# Reshaping a nanobody against a URI-domain protein

The target was a putative endonuclease containing a URI domain, from the Bacteroidota/Chlorobiota group; the sequence used may represent a single domain.

Target sequence: MKVPHTYITTNTYNKVIYTGVTSDIVKRVKQHKEKYYKGFSSRYNCDKLVFYREFPTMLEAIAFEKKLKAGNRKNKEKLINEMNPEWKDLSEGWYE

Starting nanobody (VHH): EVQLVESGGGLVQAGGSLRLSCVASGITSTYSYLAWYRQPPGNERDWVATIIFRNTKYADSVKGRFTVSRDNAKNTLYLQMNSLEPEDTATYYCWDATRGIWGQGTLVTVSS

Predicted starting complex, target first:
């Protein structure tokens, strides 16, 4: 089932943060991982899913994303730490 | 509006077993981040177990005795509790972290 999400990905070192919105979190996270696997050179390998929040509508997910992007890194870290204090890849095992 | 309703709590003697259920009123994705917490009388709410897709994790105090599982067809999260101890006495809550919502809790009392 496809539902709107606002999500946060980061690199292995937890230093580069990307915030996004999607109607299909499983497909979108796979795309992040495949982009880096295909040999694209990037200083920002942001394919580790550290936060995701479901919303009833895309408008709500977009509004939440805009709020996060307007804020600072500390605001994003607070959300991540509430859900995922160890900053593990929450998509582990999704693509066996 | 999605709601979570826990059930299956009650009074059980030490060494006994209980199975808690948490039913979501809306459809829950197999990729949702679901968890059990418990609040002992007069104490803070403590993490018990987590399930994301097929990955489970347990607090050390319950490892080997408790098992978290889900039935997607029934939108239900389970907590199987075996070898119960008086220290397991608490109100048990389910938590949908992906939606940011809590259930109202179900009381478990373990007597010696």
């Amino acid at each position: 089932m496809k539902v709107p999400h606002t999500y946060i990905t980061t690199n292995t070192y937890n230093k580069v943060i990307y915030t996004g919105v999607t109607s299909d979190i499983v497909k979108r996270v796979k795309q992040h991982k495949e982009k880096y696997y295909k040999g694209f050179s990037s200083r920002y390998n942001c394919d580790k899913l550290v936060f995701y929040r479901e919303f009833p509508t895309m408008l709500e997910a977009i509004a939440f994303e805009k709020k996060l992007k307007a804020g600072n890194r500390k605001n994003k870290e607070k959300l991540i730490n509430e859900m995922n204090p160890e900053w593990k890849d929450l998509s582990e095992g999704w693509y066996e | 509006e999605v709601q979570l309703v826990e059930s299956g709590g009650g009074l059980v003697q030490a060494g006994g077993s209980l199975r808690l259920s948490c039913v979501a009123s809306g459809i829950t994705s197999t990729y949702s981040y679901l968890a059990w917490y418990r609040q002992p009388p007069g104490n803070e709410r403590d993490w018990v177990a987590t399930i994301i897709f097929r990955n489970t994790k347990y607090a050390d105090s319950v490892k080997g005795r408790f098992t978290v599982s889900r039935d997607n067809a029934k939108n239900t999260l389970y907590l199987q509790m075996n070898s119960l101890e008086p220290e397991d006495t608490a109100t048990y809550y389910c938590w949908d972290a992906t939606r940011g919502i809590w259930g109202q809790g179900t009381l478990v009392t373990v007597s010696s």

The site on the target included a strand carrying Tyr52, Arg53 and Glu54, the helical residues Val26 and Met83, and a loop bearing Leu90 and Trp94. The nanobody reached it with its three binding loops, CDR1, CDR2 and CDR3. Numbering runs sequentially along each chain, without an antibody scheme. Nothing was measured experimentally; all structures and binding effects were computational predictions.

## Round 1: Ser29Tyr/Tyr33Arg

In the binder's CDR1, Ser29 had no lasting target contact, while Tyr33 rested against target Met83 and Leu90 and hydrogen-bonded to the Met83 backbone. Ser29Tyr/Tyr33Arg was predicted to render the binder far less potent. No reliable binding arrangement emerged. Losing the Tyr33 contacts was a plausible cause, although this round could not separate the replacements.

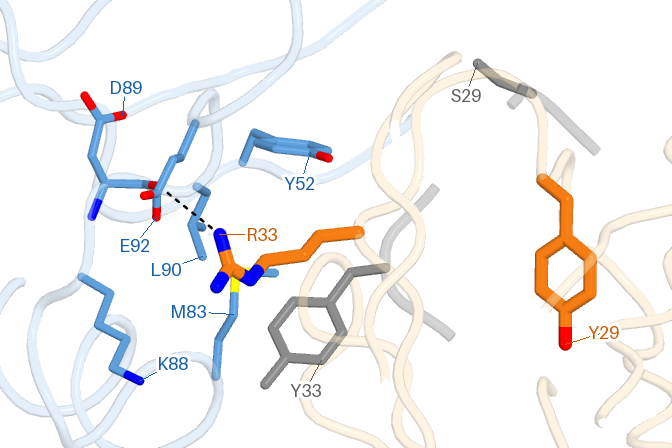
Tyr33Arg and Ser29Tyr near target Tyr52, Met83 and Leu90, with old side chains gray, new ones orange and target residues blue. The close-ups each come from a single predicted structure, whose polar contacts are dashed; a bond that most other predictions lack is treated as absent in the text.

## Round 2: Arg54Ser/Asn55Asp

In CDR2, binder Arg54 made no consistent contact, and Asn55 hydrogen-bonded to the backbone of target Glu92. The Arg54Ser/Asn55Asp variant was predicted to bind far worse than the starting design. Its placement was uncertain. Together the replacements made CDR2 more negative, which may have been unwelcome beside target Glu92 and Glu96.

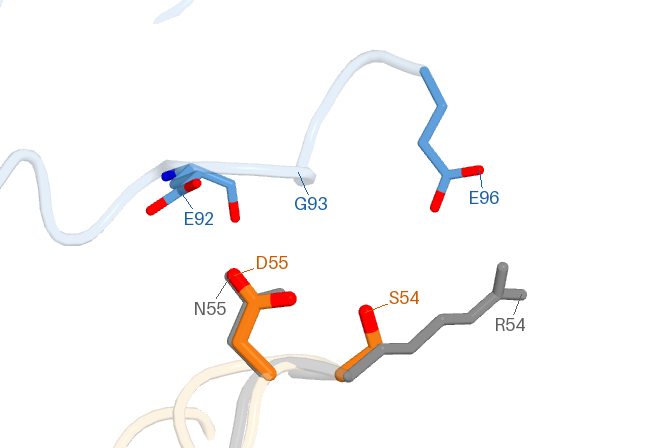
Asn55Asp and Arg54Ser overlaid on the earlier design's pose, with target Glu92, Gly93 and Glu96.

## Round 3: Phe53Tyr/Gly100Gln

Binder Phe53 in CDR2 lay against target Gly93 and Trp94, and Gly100 in CDR3 grazed target Arg53. Applied to this binder, Phe53Tyr/Gly100Gln was predicted to be detrimental, though less severely than the preceding pairs. The new contacts could not be established. Either the added hydroxyl or a side chain in place of flexible glycine might have been hard to accommodate.

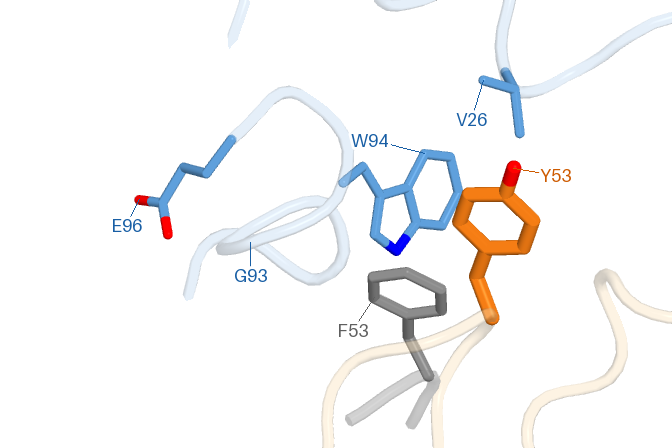
Phe53Tyr with target Val26, Gly93, Trp94 and Glu96.

## Round 4: Tyr31Trp/Ala97Gly

Binder Tyr31 in CDR1 nestled against target Val26 and Trp94, its backbone hydrogen-bonding to target Tyr52. Ala97 in CDR3 touched target Met83. Tyr31Trp/Ala97Gly rendered the binder much less potent in the prediction. No dependable pose was found. The larger ring may have crowded its neighbours, or glycine may have cost a useful methyl contact and loosened the loop.

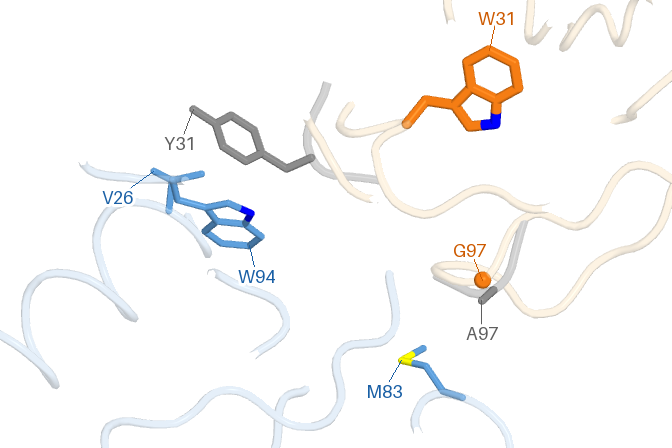
Tyr31Trp and Ala97Gly overlaid on the earlier pose, with target Val26, Met83 and Trp94.

## Round 5: Tyr33Leu/Ala97Ser

Binder Tyr33 and Ala97 both leaned on target Met83, with the tyrosine also reaching Leu90. The Tyr33Leu/Ala97Ser variant was computed to bind far worse. Its geometry remained unresolved. Leucine cannot supply tyrosine's side-chain hydrogen bond, and serine is a polar partner for a greasy methionine, so either could have contributed.

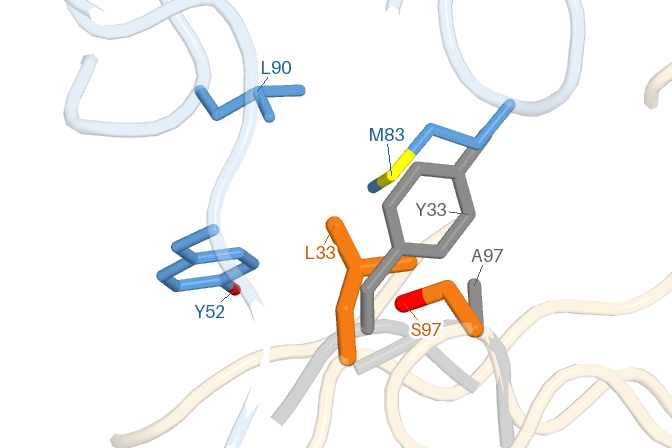
Tyr33Leu and Ala97Ser with target Tyr52, Met83 and Leu90.

## Round 6: Ser29Phe/Ile52Asn

Binder Ser29 lacked a steady partner, while Ile52 in CDR2 lightly brushed target Tyr52, Leu90 and Trp94. Ser29Phe/Ile52Asn was predicted to be highly detrimental to binding. The variant could not be positioned reliably. A polar amide may have suited that hydrophobic patch poorly, but neither replacement was tested alone.

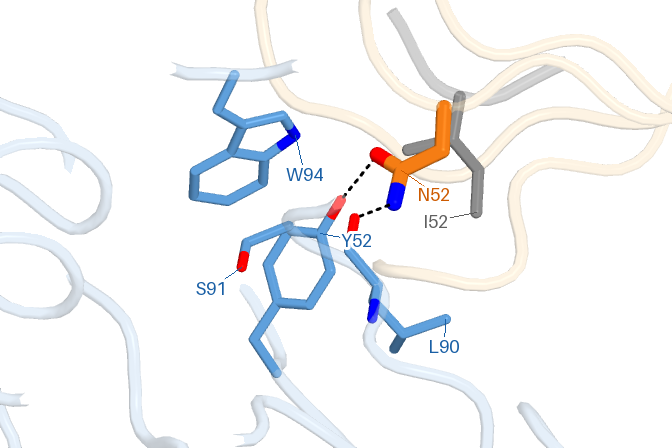
Ile52Asn with target Tyr52, Leu90, Ser91 and Trp94.

## Round 7: Tyr33Arg

Tyr33Arg, now alone, replaced the binder ring that contacted target Leu90 and Met83 and bonded to the latter's backbone. It was predicted to leave the binder far less potent. No trustworthy contacts could be assigned. This replacement was thus sufficient for a loss like that in round 1, probably because a flexible, charged chain substituted poorly for a ring on a nonpolar surface.

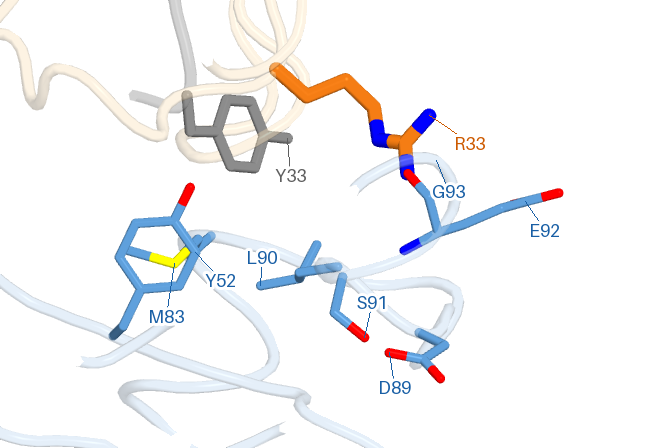
Tyr33Arg with target Tyr52, Met83, Asp89, Leu90 and Glu92.

## Round 8: Tyr31Phe/Thr98Lys

Binder Tyr31 contacted target Val26 and Trp94. Thr98 in CDR3 lay along target Tyr52, Arg53 and Glu54, its backbone hydrogen-bonding to Arg53 and to the Glu54 backbone. The Tyr31Phe/Thr98Lys variant was expected to bind much worse. It gave no convincing pose. Long, charged lysine may have disturbed the close approach to the strand, though the missing tyrosine hydroxyl could also have mattered.

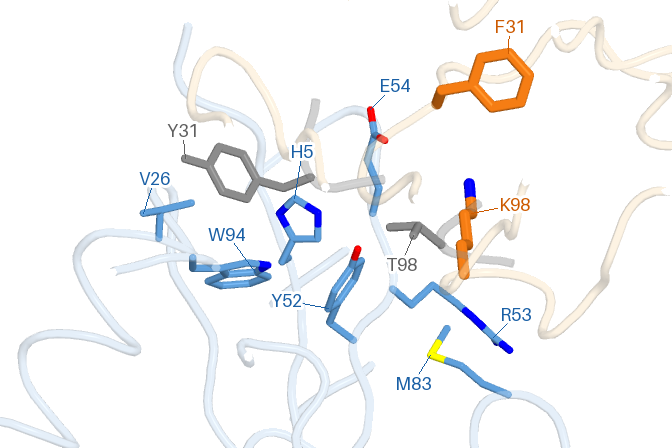
Thr98Lys and Tyr31Phe with target Val26, Tyr52, Arg53, Glu54 and Trp94.

## Round 9: Thr98Tyr

Thr98Tyr changed only the binder threonine that ran alongside the target strand from Tyr52 to Glu54. It was predicted to be strongly detrimental. The tyrosine's contacts were uncertain. Backbone hydrogen bonds require two chains to come close, so a bulky ring plausibly obstructed an approach that compact, strand-favoring threonine allowed.

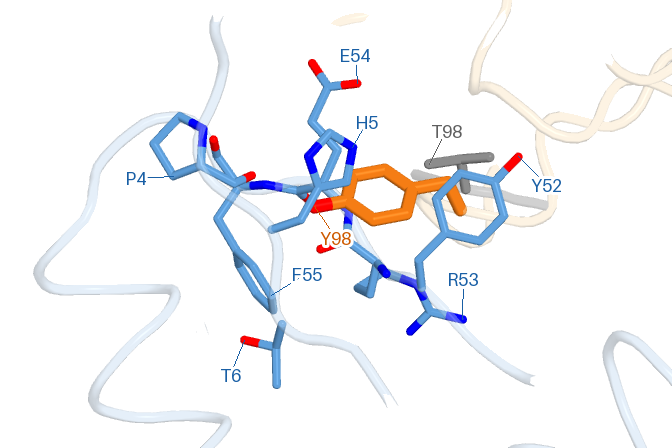
Thr98Tyr overlaid on the earlier pose, with target His5, Tyr52, Arg53 and Glu54.

## Round 10: Phe53His/Lys57Arg

In CDR2, binder Phe53 rested on target Gly93 and Trp94, whereas Lys57 had no persistent contact. Phe53His/Lys57Arg was predicted to render the binder more potent, and this variant displaced the starting sequence as the best design so far.

His53 kept the Trp94 contact but not the one with Gly93. Arg57 settled against target Lys88, despite their shared positive charge. The added packing may have helped, but these contacts did not clearly explain the gain, and neither replacement could be credited alone.

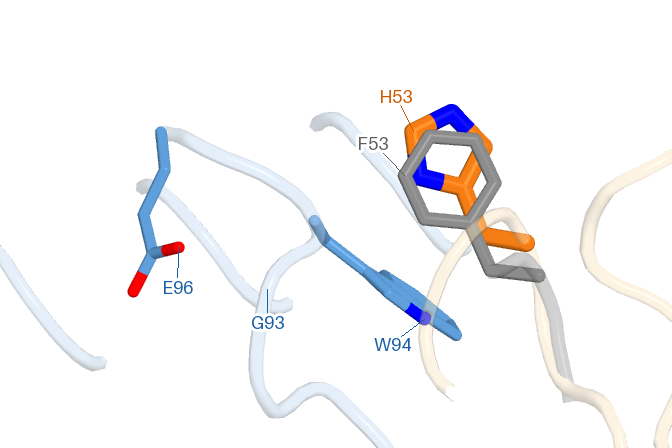
Phe53His with target Gly93, Trp94 and Glu96.

## Round 11: Ser32Gly/Gly100Leu

Binder Ser32 in CDR1 only skimmed target Tyr52, as Gly100 did target Arg53. The Ser32Gly/Gly100Leu variant was predicted to bind far worse than the round 10 design. Its binding mode was unclear. Adding or removing glycine alters the shapes a backbone can adopt, so the damage may have come through loop conformation.

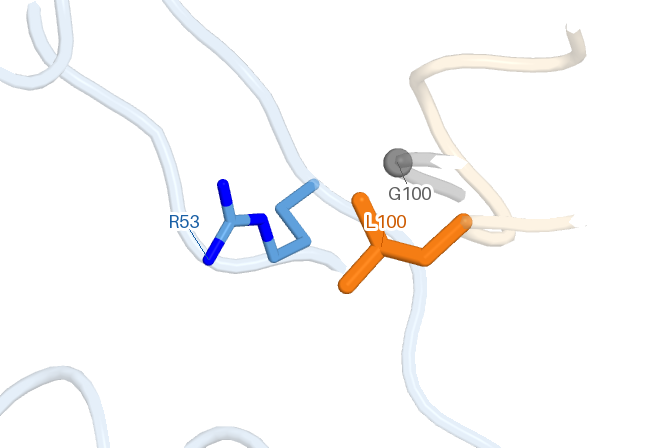
Gly100Leu with target Arg53.

## Round 12: Ala97Met

Binder Ala97 presented just a methyl group to target Met83. Applied to the best design so far, Ala97Met was predicted to be very detrimental. The model offered no reliable placement. Since the side chain stayed hydrophobic, lack of room was the likeliest explanation.

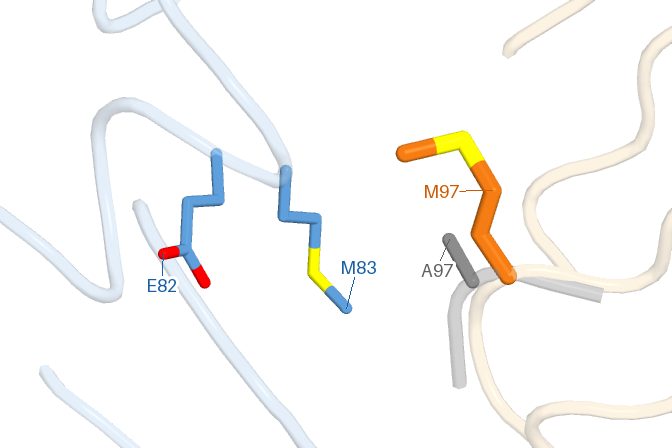
Ala97Met with target Glu82 and Met83.

## Round 13: Tyr33Arg

Tyr33Arg returned in the round 10 design, where binder Tyr33 contacted target Tyr52, Met83 and Leu90 and still bonded to the Met83 backbone. It rendered the binder far less potent in the computation. Arginine's contacts could not be determined. The CDR2 changes had apparently not relieved the need for this tyrosine.

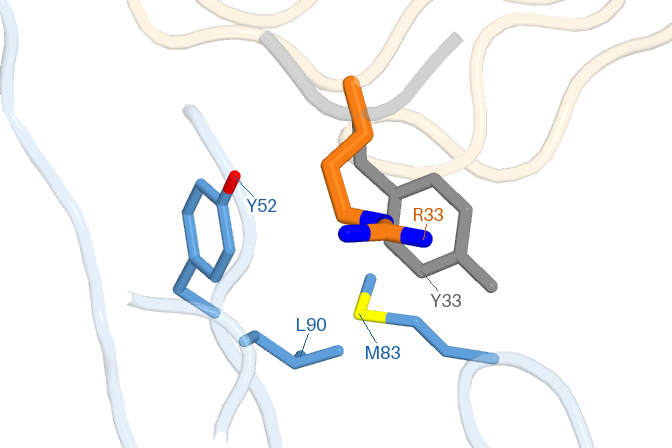
Tyr33Arg with target Tyr52, Met83 and Leu90.

## Round 14: Arg54Asn/Arg99Tyr

Binder Arg54 had no regular partner, while Arg99 in CDR3 lay against target Glu54 and formed a salt bridge with it. The Arg54Asn/Arg99Tyr variant was predicted to bind much worse. No credible complex emerged. Neutral tyrosine could not preserve the charge pair, making it the likelier culprit, although both replacements removed positive charge.

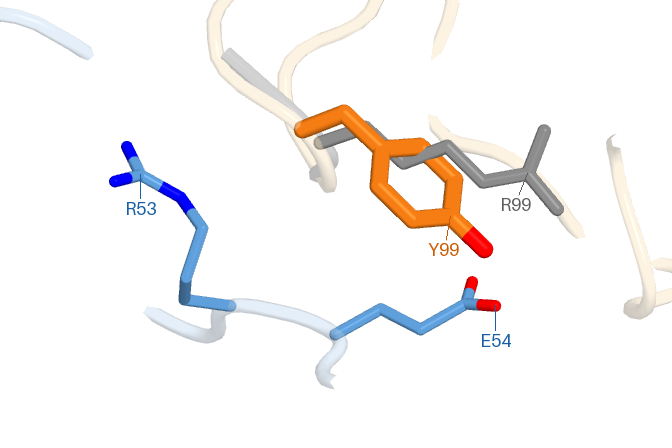
Arg99Tyr overlaid on the earlier pose, with target Arg53 and Glu54.

## Round 15: Tyr31Met

Binder Tyr31 held its ring against target Val26 and Trp94 while its backbone bonded to target Tyr52. Tyr31Met was predicted to be severely detrimental. Methionine's position was not reliably defined. Although hydrophobic, its flexible chain probably could not reproduce the broad, rigid face of the ring.

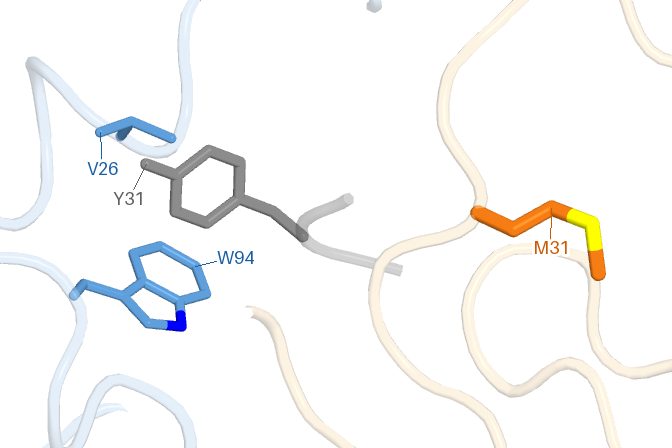
Tyr31Met overlaid on the earlier pose, with target Val26 and Trp94.

## Round 16: Ser29Tyr

Binder Ser29 in CDR1 still had no sustained contact with the target. Ser29Tyr was predicted to render the binder more potent, and it joined Phe53His/Lys57Arg in the best design so far.

Tyr29 reached target Val3, His5 and Ile25, while binder His53 lost its contact with target Trp94. The ring probably covered enough new surface to outweigh that loss. Round 1 had contained the same replacement, where Tyr33Arg apparently masked any benefit.

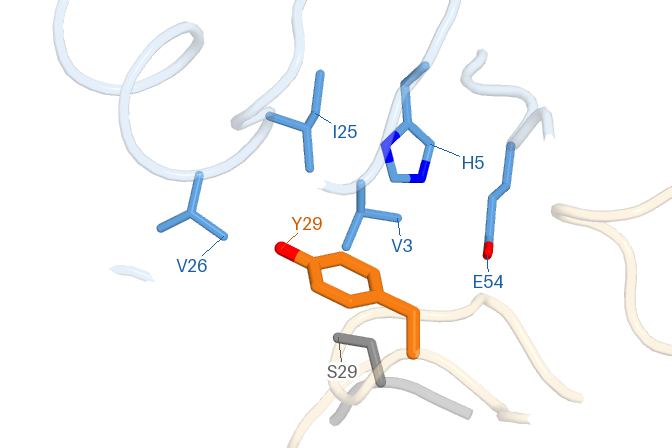
Ser29Tyr with target Val3, His5 and Ile25.

## Round 17: Arg99Thr

Binder Arg99 supplied both packing and a salt bridge to target Glu54. The Arg99Thr variant was computed to bind far worse than the round 16 design. Its pose was indeterminate. Threonine has neither arginine's reach nor its charge, and this single replacement strengthened the inference from round 14 that the pairing mattered.

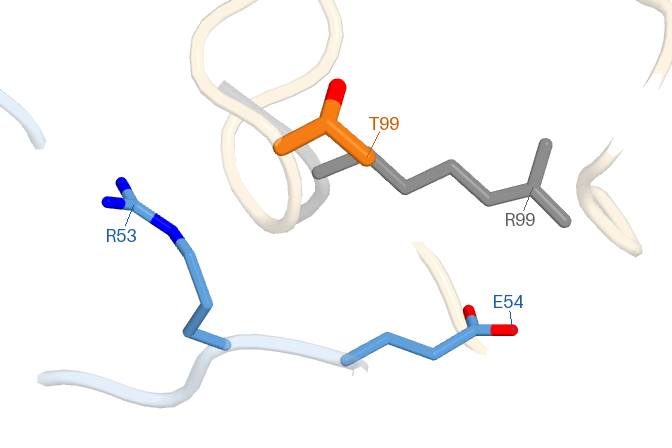
Arg99Thr overlaid on the earlier pose, with target Arg53 and Glu54.

## Round 18: Ala97Leu

Binder Ala97 sat against target Met83. Applied to this binder, Ala97Leu was predicted to be greatly detrimental. No dependable contacts were obtained. As with methionine, a larger hydrophobic group probably did not fit, and it may have displaced the adjoining binder Thr98 and Arg99.

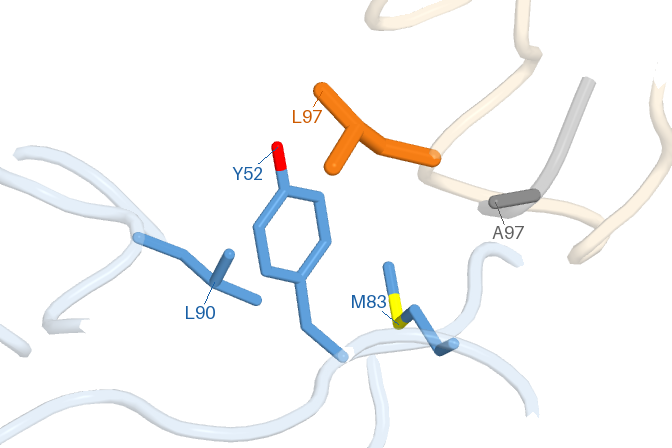
Ala97Leu with target Tyr52, Met83 and Leu90.

## The final design

The overall best was the round 16 design, carrying Ser29Tyr/Phe53His/Lys57Arg.

Final sequence: EVQLVESGGGLVQAGGSLRLSCVASGITYTYSYLAWYRQPPGNERDWVATIIHRNTRYADSVKGRFTVSRDNAKNTLYLQMNSLEPEDTATYYCWDATRGIWGQGTLVTVSS

It was predicted to bind far better than the start, with moderate confidence in the modelled interface. In that model, binder Ile52 rested against target Leu90 and Trp94, and binder Arg57 formed a salt bridge with target Glu86, possibly offsetting its closeness to Lys88.

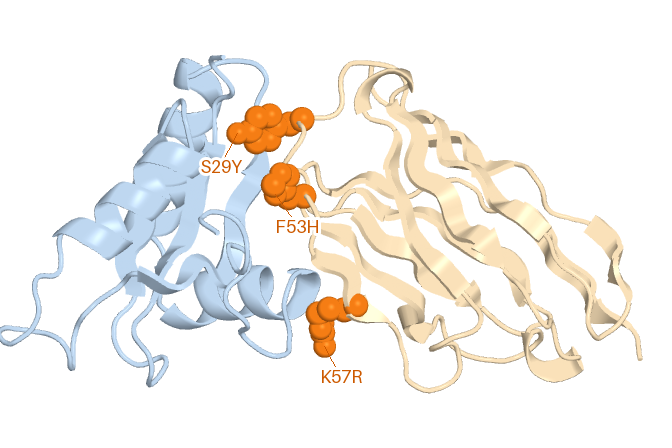
The whole final complex, with the target pale blue, the binder pale orange and the side chains of Ser29Tyr/Phe53His/Lys57Arg as orange spheres.

## What this target wants from a binder

The predictions favored tyrosines across the binder's CDR1: Tyr29 on target Val3, His5 and Ile25; Tyr31 on target Val26 and Trp94; and Tyr33 on target Tyr52, Met83 and Leu90, with a hydrogen bond to the Met83 backbone. In CDR3 they favored small Ala97 against target Met83, compact Thr98 with its backbone bonded to the target strand, and long, positive Arg99 opposite target Glu54. In CDR2 they supported His53 and Arg57 as a pair and, more tentatively, a hydrophobic residue at position 52.

The predictions argued against nonaromatic side chains at binder positions 31 and 33, bulk at 97 and 98, and loss of charge at 99. Paired replacements also cast doubt on making CDR2 more negative or adding and removing loop glycines. Overall, they favored preserving the closely fitted CDR1 and CDR3 contacts while reaching new target surface from positions that had lacked a partner.